Scientist: The target is a putative SnoaL-like aldol condensation-catalyzing enzyme from Streptomyces: MSTPEQNRELVLTAFDTLFGKRDYEAAQEFWSEDYRQHSRHIPPGREGLFDLVRALPATLRYDNQLAVAEGDYVMLYGRYSGTGDAAAVVADVVHVENGRLTEHWDVWEDEASRAESASGLPMFGDHFPPDRAG

The starting nanobody, numbered sequentially along its chain, is: EVQLVESGGGLVQPGRSLTLSCAASGFTFSLYSMTWYRQAPGKQRELVAFISSDSTLYADSVKGRFTISRDNAKNSIYLQMNSLRPEDTALYYCAAMRVEMKSGFDVDRYWGQGTQVTVSS

Colleague: All the structures and binding effects we discuss are computed predictions, not measurements.

Scientist: What does M101G, in the binder's CDR3, do?

Colleague: It is predicted to weaken binding. The methionine lies against target Y80, T83, A87 and A88, with a backbone hydrogen bond to target D85. Glycine has no side chain to fill that space, which probably explains why the variant cannot be placed reliably. The starting sequence remains the working design.

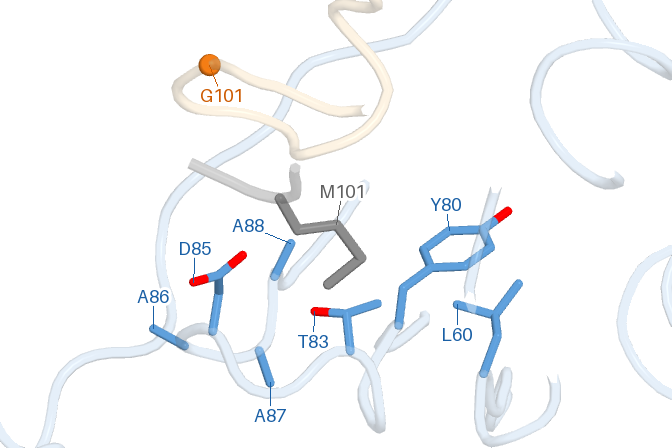
M101G laid onto the earlier pose, with the old side chain gray, the new residue orange, and target residues including Y80, T83 and D85 blue. Only one of the repeated predictions is pictured each time, with dashes for its possible hydrogen bonds; the description keeps to bonds found in a majority of the models.

Scientist: And M101L, G104Y and R109W together, all in CDR3?

Colleague: That variant is inferior by the score, and its pose is uncertain. It reshapes the side chain at 101, adds a ring where glycine grazes target H41, W108 and D110, and removes the charge that pairs with target D51. Any of these could be responsible.

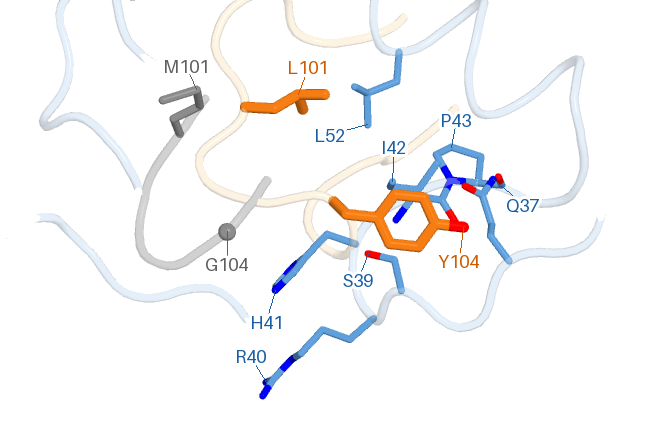
M101L and G104Y overlaid on the earlier pose, with target R40, H41, I42 and P43.

Scientist: How about D54I in CDR2, with V99I and F105Q in CDR3?

Colleague: These are predicted to weaken binding. Binder D54 only brushes target A58, but V99 meets target L52, A55 and L56, and F105 sits among target H41, L52, L56 and W108. Polar glutamine may suit that largely hydrophobic patch poorly, though there is no dependable pose to check.

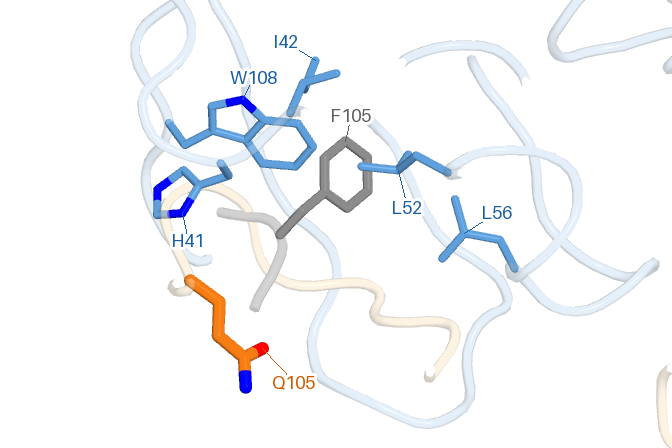
F105Q set on the earlier pose among target H41, I42, L52, L56 and W108.

Scientist: What happens with F50G alone, in CDR2?

Colleague: By the score, it is inferior. The phenylalanine rests against R54 on a target helix, and aromatic rings pair well with arginine's flat, charged end. Losing that surface is the likely cost, although the variant's placement is unresolved.

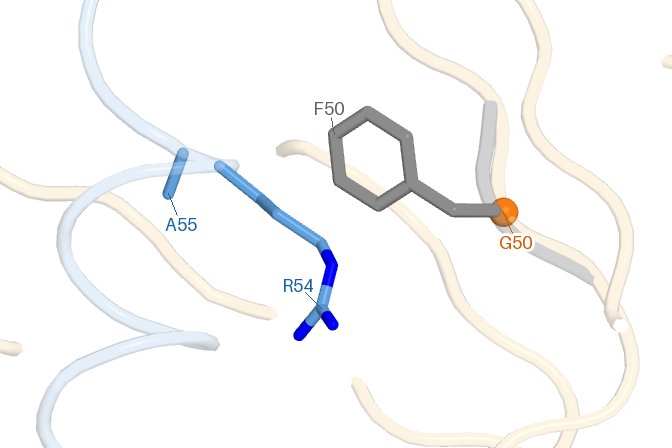
F50G superimposed on the earlier pose beside target R54 and A55.

Scientist: And F105W?

Colleague: It is predicted to strengthen binding greatly, and becomes the working design. Tryptophan keeps the contacts with target L52, L56 and W108 and adds I42 and Y80, while giving up the packing and backbone hydrogen bond with H41. Binder M101 also settles against target D85. The larger ring system seems to fill this hydrophobic pocket more completely.

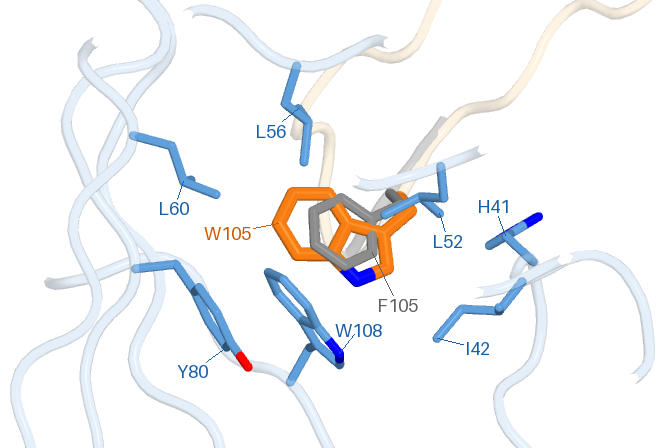
F105W among target H41, I42, L52, L56, Y80 and W108.

Scientist: What about F50W and L57M in CDR2, plus M97D in CDR3?

Colleague: The combination is far inferior by the score, with no trustworthy pose. In the working design, F50 touches target R54, L57 touches target Y24 and R54, and M97 lies across target D51, L52 and A55. Aspartate at 97 would put a negative charge near D51, a plausible penalty, but the other changes may contribute.

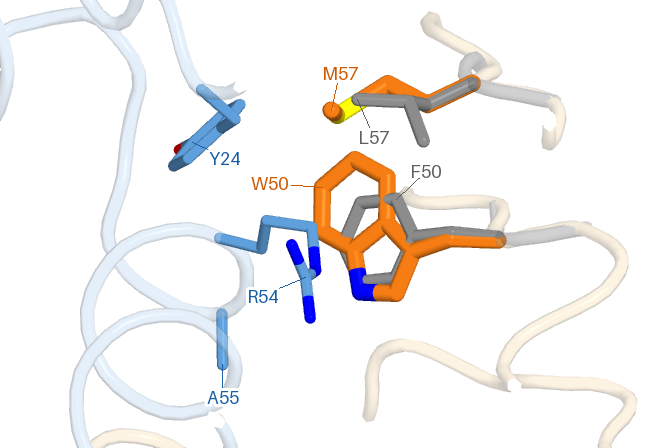
L57M and F50W laid onto the earlier pose near target Y24, R54 and A55.

Scientist: Suppose CDR3 takes M101K, G104P and R109H.

Colleague: That is predicted to weaken binding sharply. No clear pose emerges, so the reasons are inferences. Lysine brings charge into the methionine's niche, proline constrains the backbone beside W105, and the shorter, mostly neutral histidine is unlikely to keep the salt bridge to target D51.

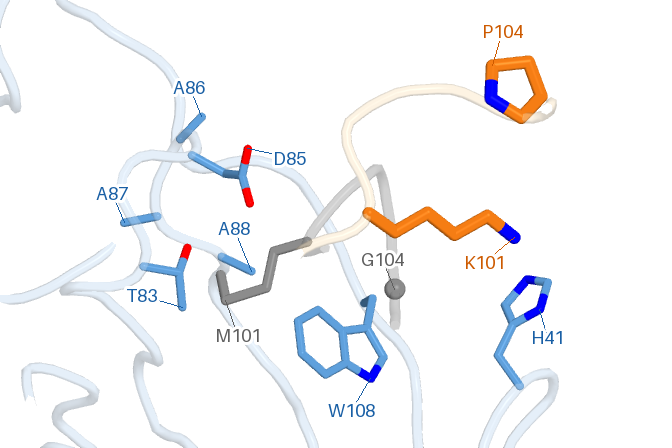
M101K and G104P overlaid on the earlier pose, with target H41, T83, D85 and W108.

Scientist: How does S33T in CDR1 fare with G104Q?

Colleague: It is far inferior by the score. Both original residues are small, with S33 against target A55 and G104 just reaching target W108. Larger side chains may crowd these spots, or the loop may need glycine's flexibility, but the modelled placement is too uncertain to say.

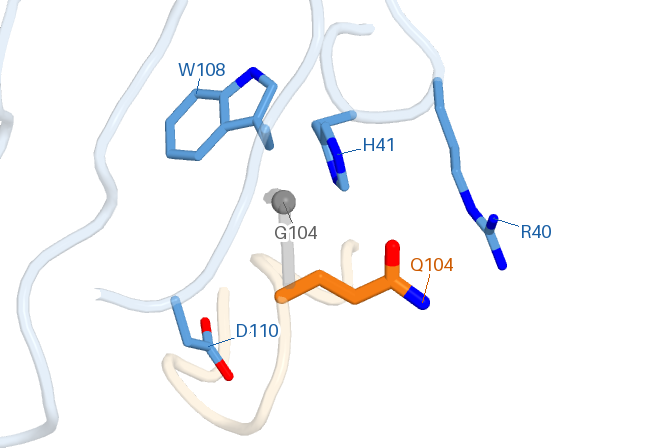
G104Q with target R40, H41, W108 and D110.

Scientist: And E100R with S103G, both in CDR3?

Colleague: This pair is superior by the score, and both changes enter the working design. Glutamate 100 sits near target D85, like charge against like, and arginine presumably relieves that repulsion while making only light contact. At 103, the serine's hydrogen bond to target D110 gives way to one from the glycine backbone. Binder V99 also gains contact with target A55. Neither change can take the credit alone.

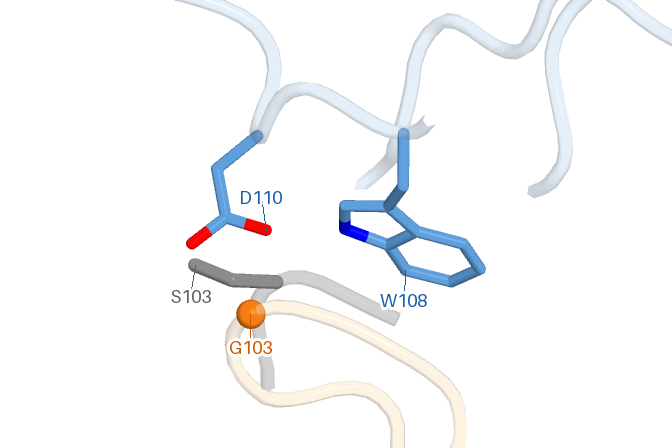
S103G beside target W108 and D110.

Scientist: What do S33Q and L57N do?

Colleague: They are predicted to weaken binding considerably. Glutamine makes fuller contact with target A55 than serine does, but asparagine loses the leucine's packing against target Y24. Binder D54 also loses a hydrogen bond to the backbone of target A58. Those losses apparently outweigh the added contact.

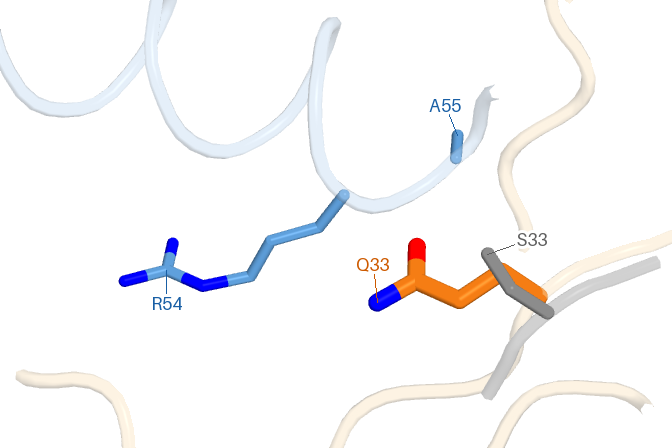
S33Q next to target R54 and A55.

Scientist: What about M101Y by itself?

Colleague: By the score, it is far inferior. Methionine nestles among target Y80, T83, D85, A87, A88 and W108, whereas tyrosine only skims T83 and D85 and loses the backbone hydrogen bond. Binder Y37 and W105 gain contacts, but binder D54, M97 and V99 lose some. Taken with the glycine variant, this suggests a niche that needs filling but favors a flexible chain over a rigid ring.

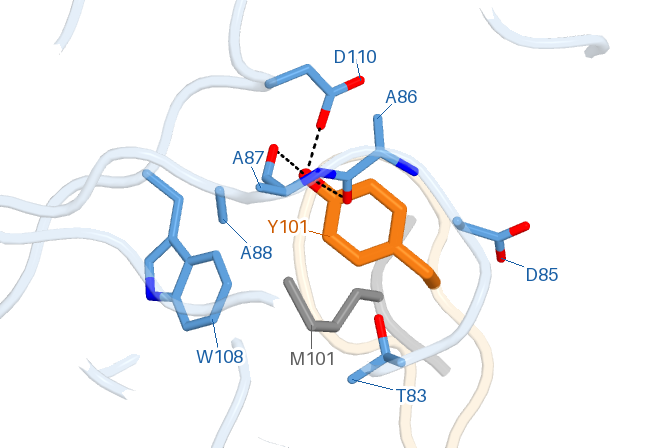
M101Y with target T83, D85, A87, A88 and W108.

Scientist: And V99I on its own?

Colleague: It is predicted to weaken binding markedly. Isoleucine touches target L52, A55 and L56 just as valine does, and binder S33 even gains packing against A55. The contacts do not explain this result.

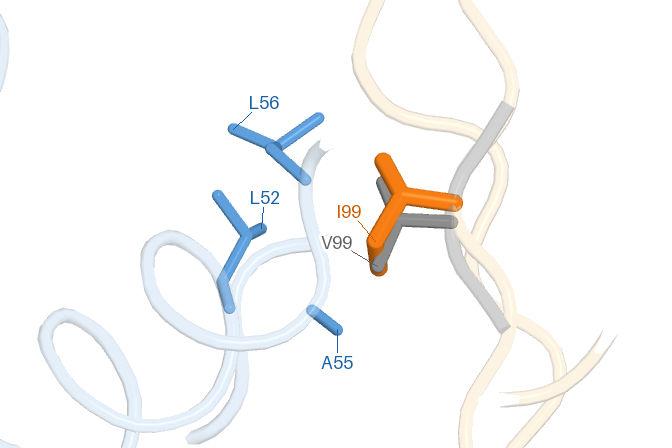
V99I against target L52, A55 and L56.

Scientist: How about D54K with M97I?

Colleague: That variant is far inferior by the score. Lysine loses both the aspartate's packing against target A58 and its hydrogen bond to that residue's backbone. Isoleucine keeps target D51 and A55 but misses L52, perhaps because it has less reach than methionine. New contacts from binder W105 to target H41 and binder R109 to target P43 do not appear to compensate.

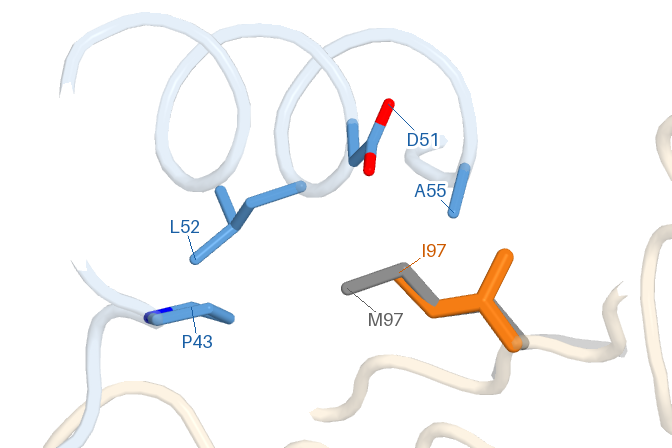
M97I near target P43, D51, L52 and A55.

Scientist: What if S33N, M97L and V99I come together?

Colleague: They are predicted to weaken binding substantially, and no reliable pose results. All three positions face target A55, with 97 and 99 also meeting target L52, so new shapes may fit this helix poorly. V99I is already costly alone, which leaves the effect of the other two unclear.

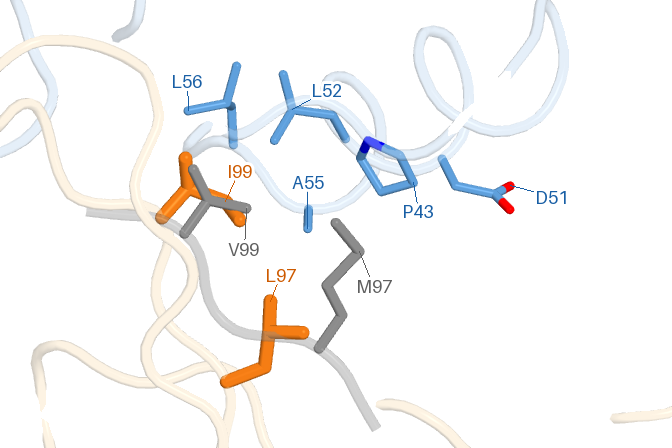
V99I and M97L with target D51, L52, A55 and L56.

Scientist: And R109H as a single change?

Colleague: It is inferior by the score. Arginine lies against target D51 and forms a salt bridge with it, while histidine makes only glancing contact with target P43 and D51. The hydrogen bond from binder G103 to target D110 disappears too. Both length and positive charge probably matter at 109.

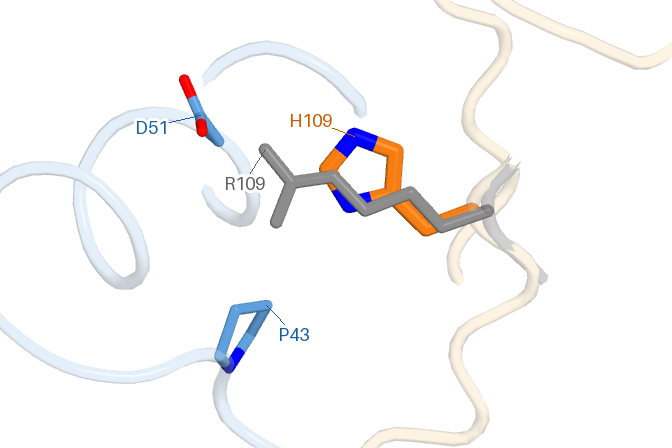
R109H beside target P43 and D51.

Scientist: What about L31E, L57E and D106Q, one in each CDR?

Colleague: They are predicted to strengthen binding, and all three join the working design. Glutamate 57 keeps the contact with target Y24, which asparagine loses, and adds packing and a salt bridge with target R54. Binder V99 loses its contact with target A55. Positions 31 and 106 have no stable target contact before or after, so the salt bridge is the likeliest explanation, though no variant isolates it.

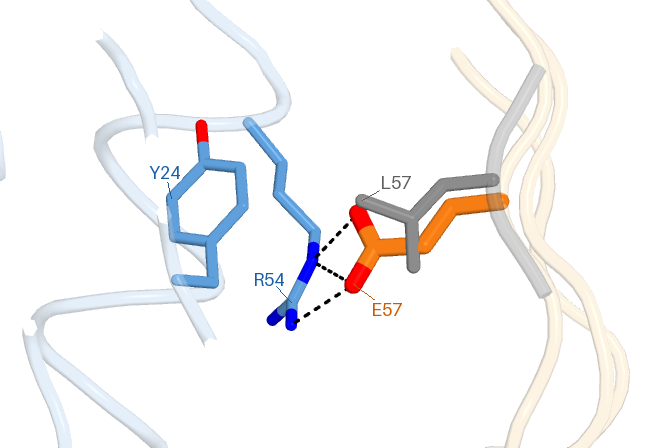
L57E with target Y24 and R54.

Scientist: How do K102R and W105F fare in CDR3?

Colleague: The pair is far inferior by the score. Position 102 is peripheral either way: lysine brushes target W108 and D110, and arginine only D110. Phenylalanine regains the backbone hydrogen bond to target H41 but no longer reaches target Y80, and binder framework residue R45 gains a salt bridge with target E47. Given the earlier single change at 105, the smaller ring is the probable cause.

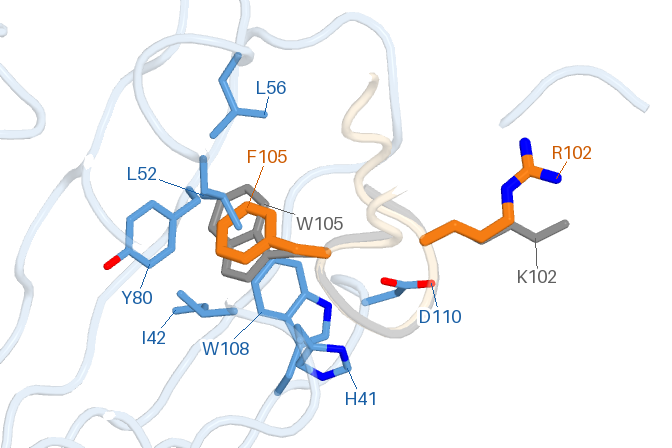
W105F and K102R with target H41, L52, Y80, W108 and D110.

Scientist: And W105F with R109H?

Colleague: Together they are predicted to weaken binding greatly. Phenylalanine again falls short of target Y80, histidine loses the salt bridge to target D51 and holds no lasting contact, and binder M97 slips off target L52. This agrees with the single changes at both positions, so each probably contributes.

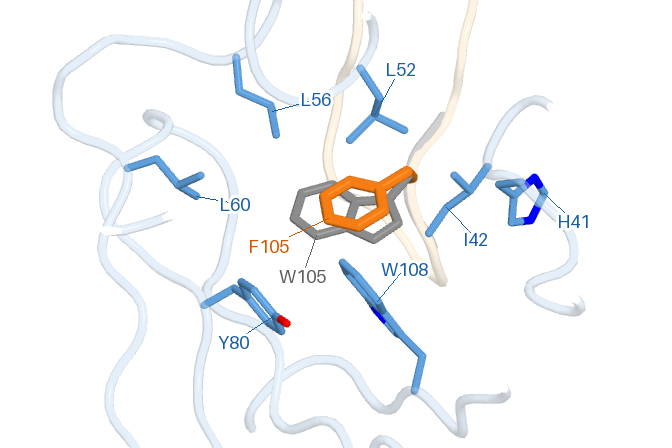
W105F among target H41, I42, L52, L56, Y80 and W108.

Scientist: Which design comes out best overall?

Colleague: The working design carrying L31E, L57E, E100R, S103G, F105W and D106Q. It is far superior to the start by the score, and its confidently predicted interface includes a salt bridge from binder R100 to target D85. Its sequence is: EVQLVESGGGLVQPGRSLTLSCAASGFTFSEYSMTWYRQAPGKQRELVAFISSDSTEYADSVKGRFTISRDNAKNSIYLQMNSLRPEDTALYYCAAMRVRMKGGWQVDRYWGQGTQVTVSS

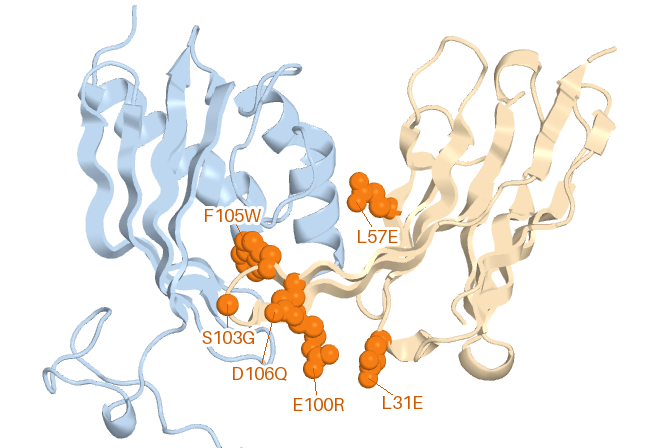
The whole final complex, with the target pale blue, the binder pale orange, and side chains that differ from the start as orange spheres.

Scientist: So what does this target want from a binder?

Colleague: The predictions favor a closely fitted hydrophobic CDR3. The clearest preferences are tryptophan at 105, spanning the pocket from target L52 and L56 to Y80 and W108, methionine at 101 against the target loop around D85, and valine at 99. Methionine at 97 also seems suited to the helix at target L52, though it is only ever changed alongside other positions. In CDR2, phenylalanine at 50 covers target R54.

Around that core, they favor complementary charges: arginine at 109 for target D51 and, on evidence from combined changes, arginine at 100 for target D85 and glutamate at 57 for target R54. Binder D54 and G103 supply hydrogen bonds to target A58 and D110, respectively.

They disfavor stripping the side chain from binder position 50 or 101, tyrosine at 101, isoleucine at 99, a smaller ring at 105 and histidine at 109. Every variant that enlarges binder S33 or G104 is also inferior by the score, always with other changes present, so small residues are the cautious choice there.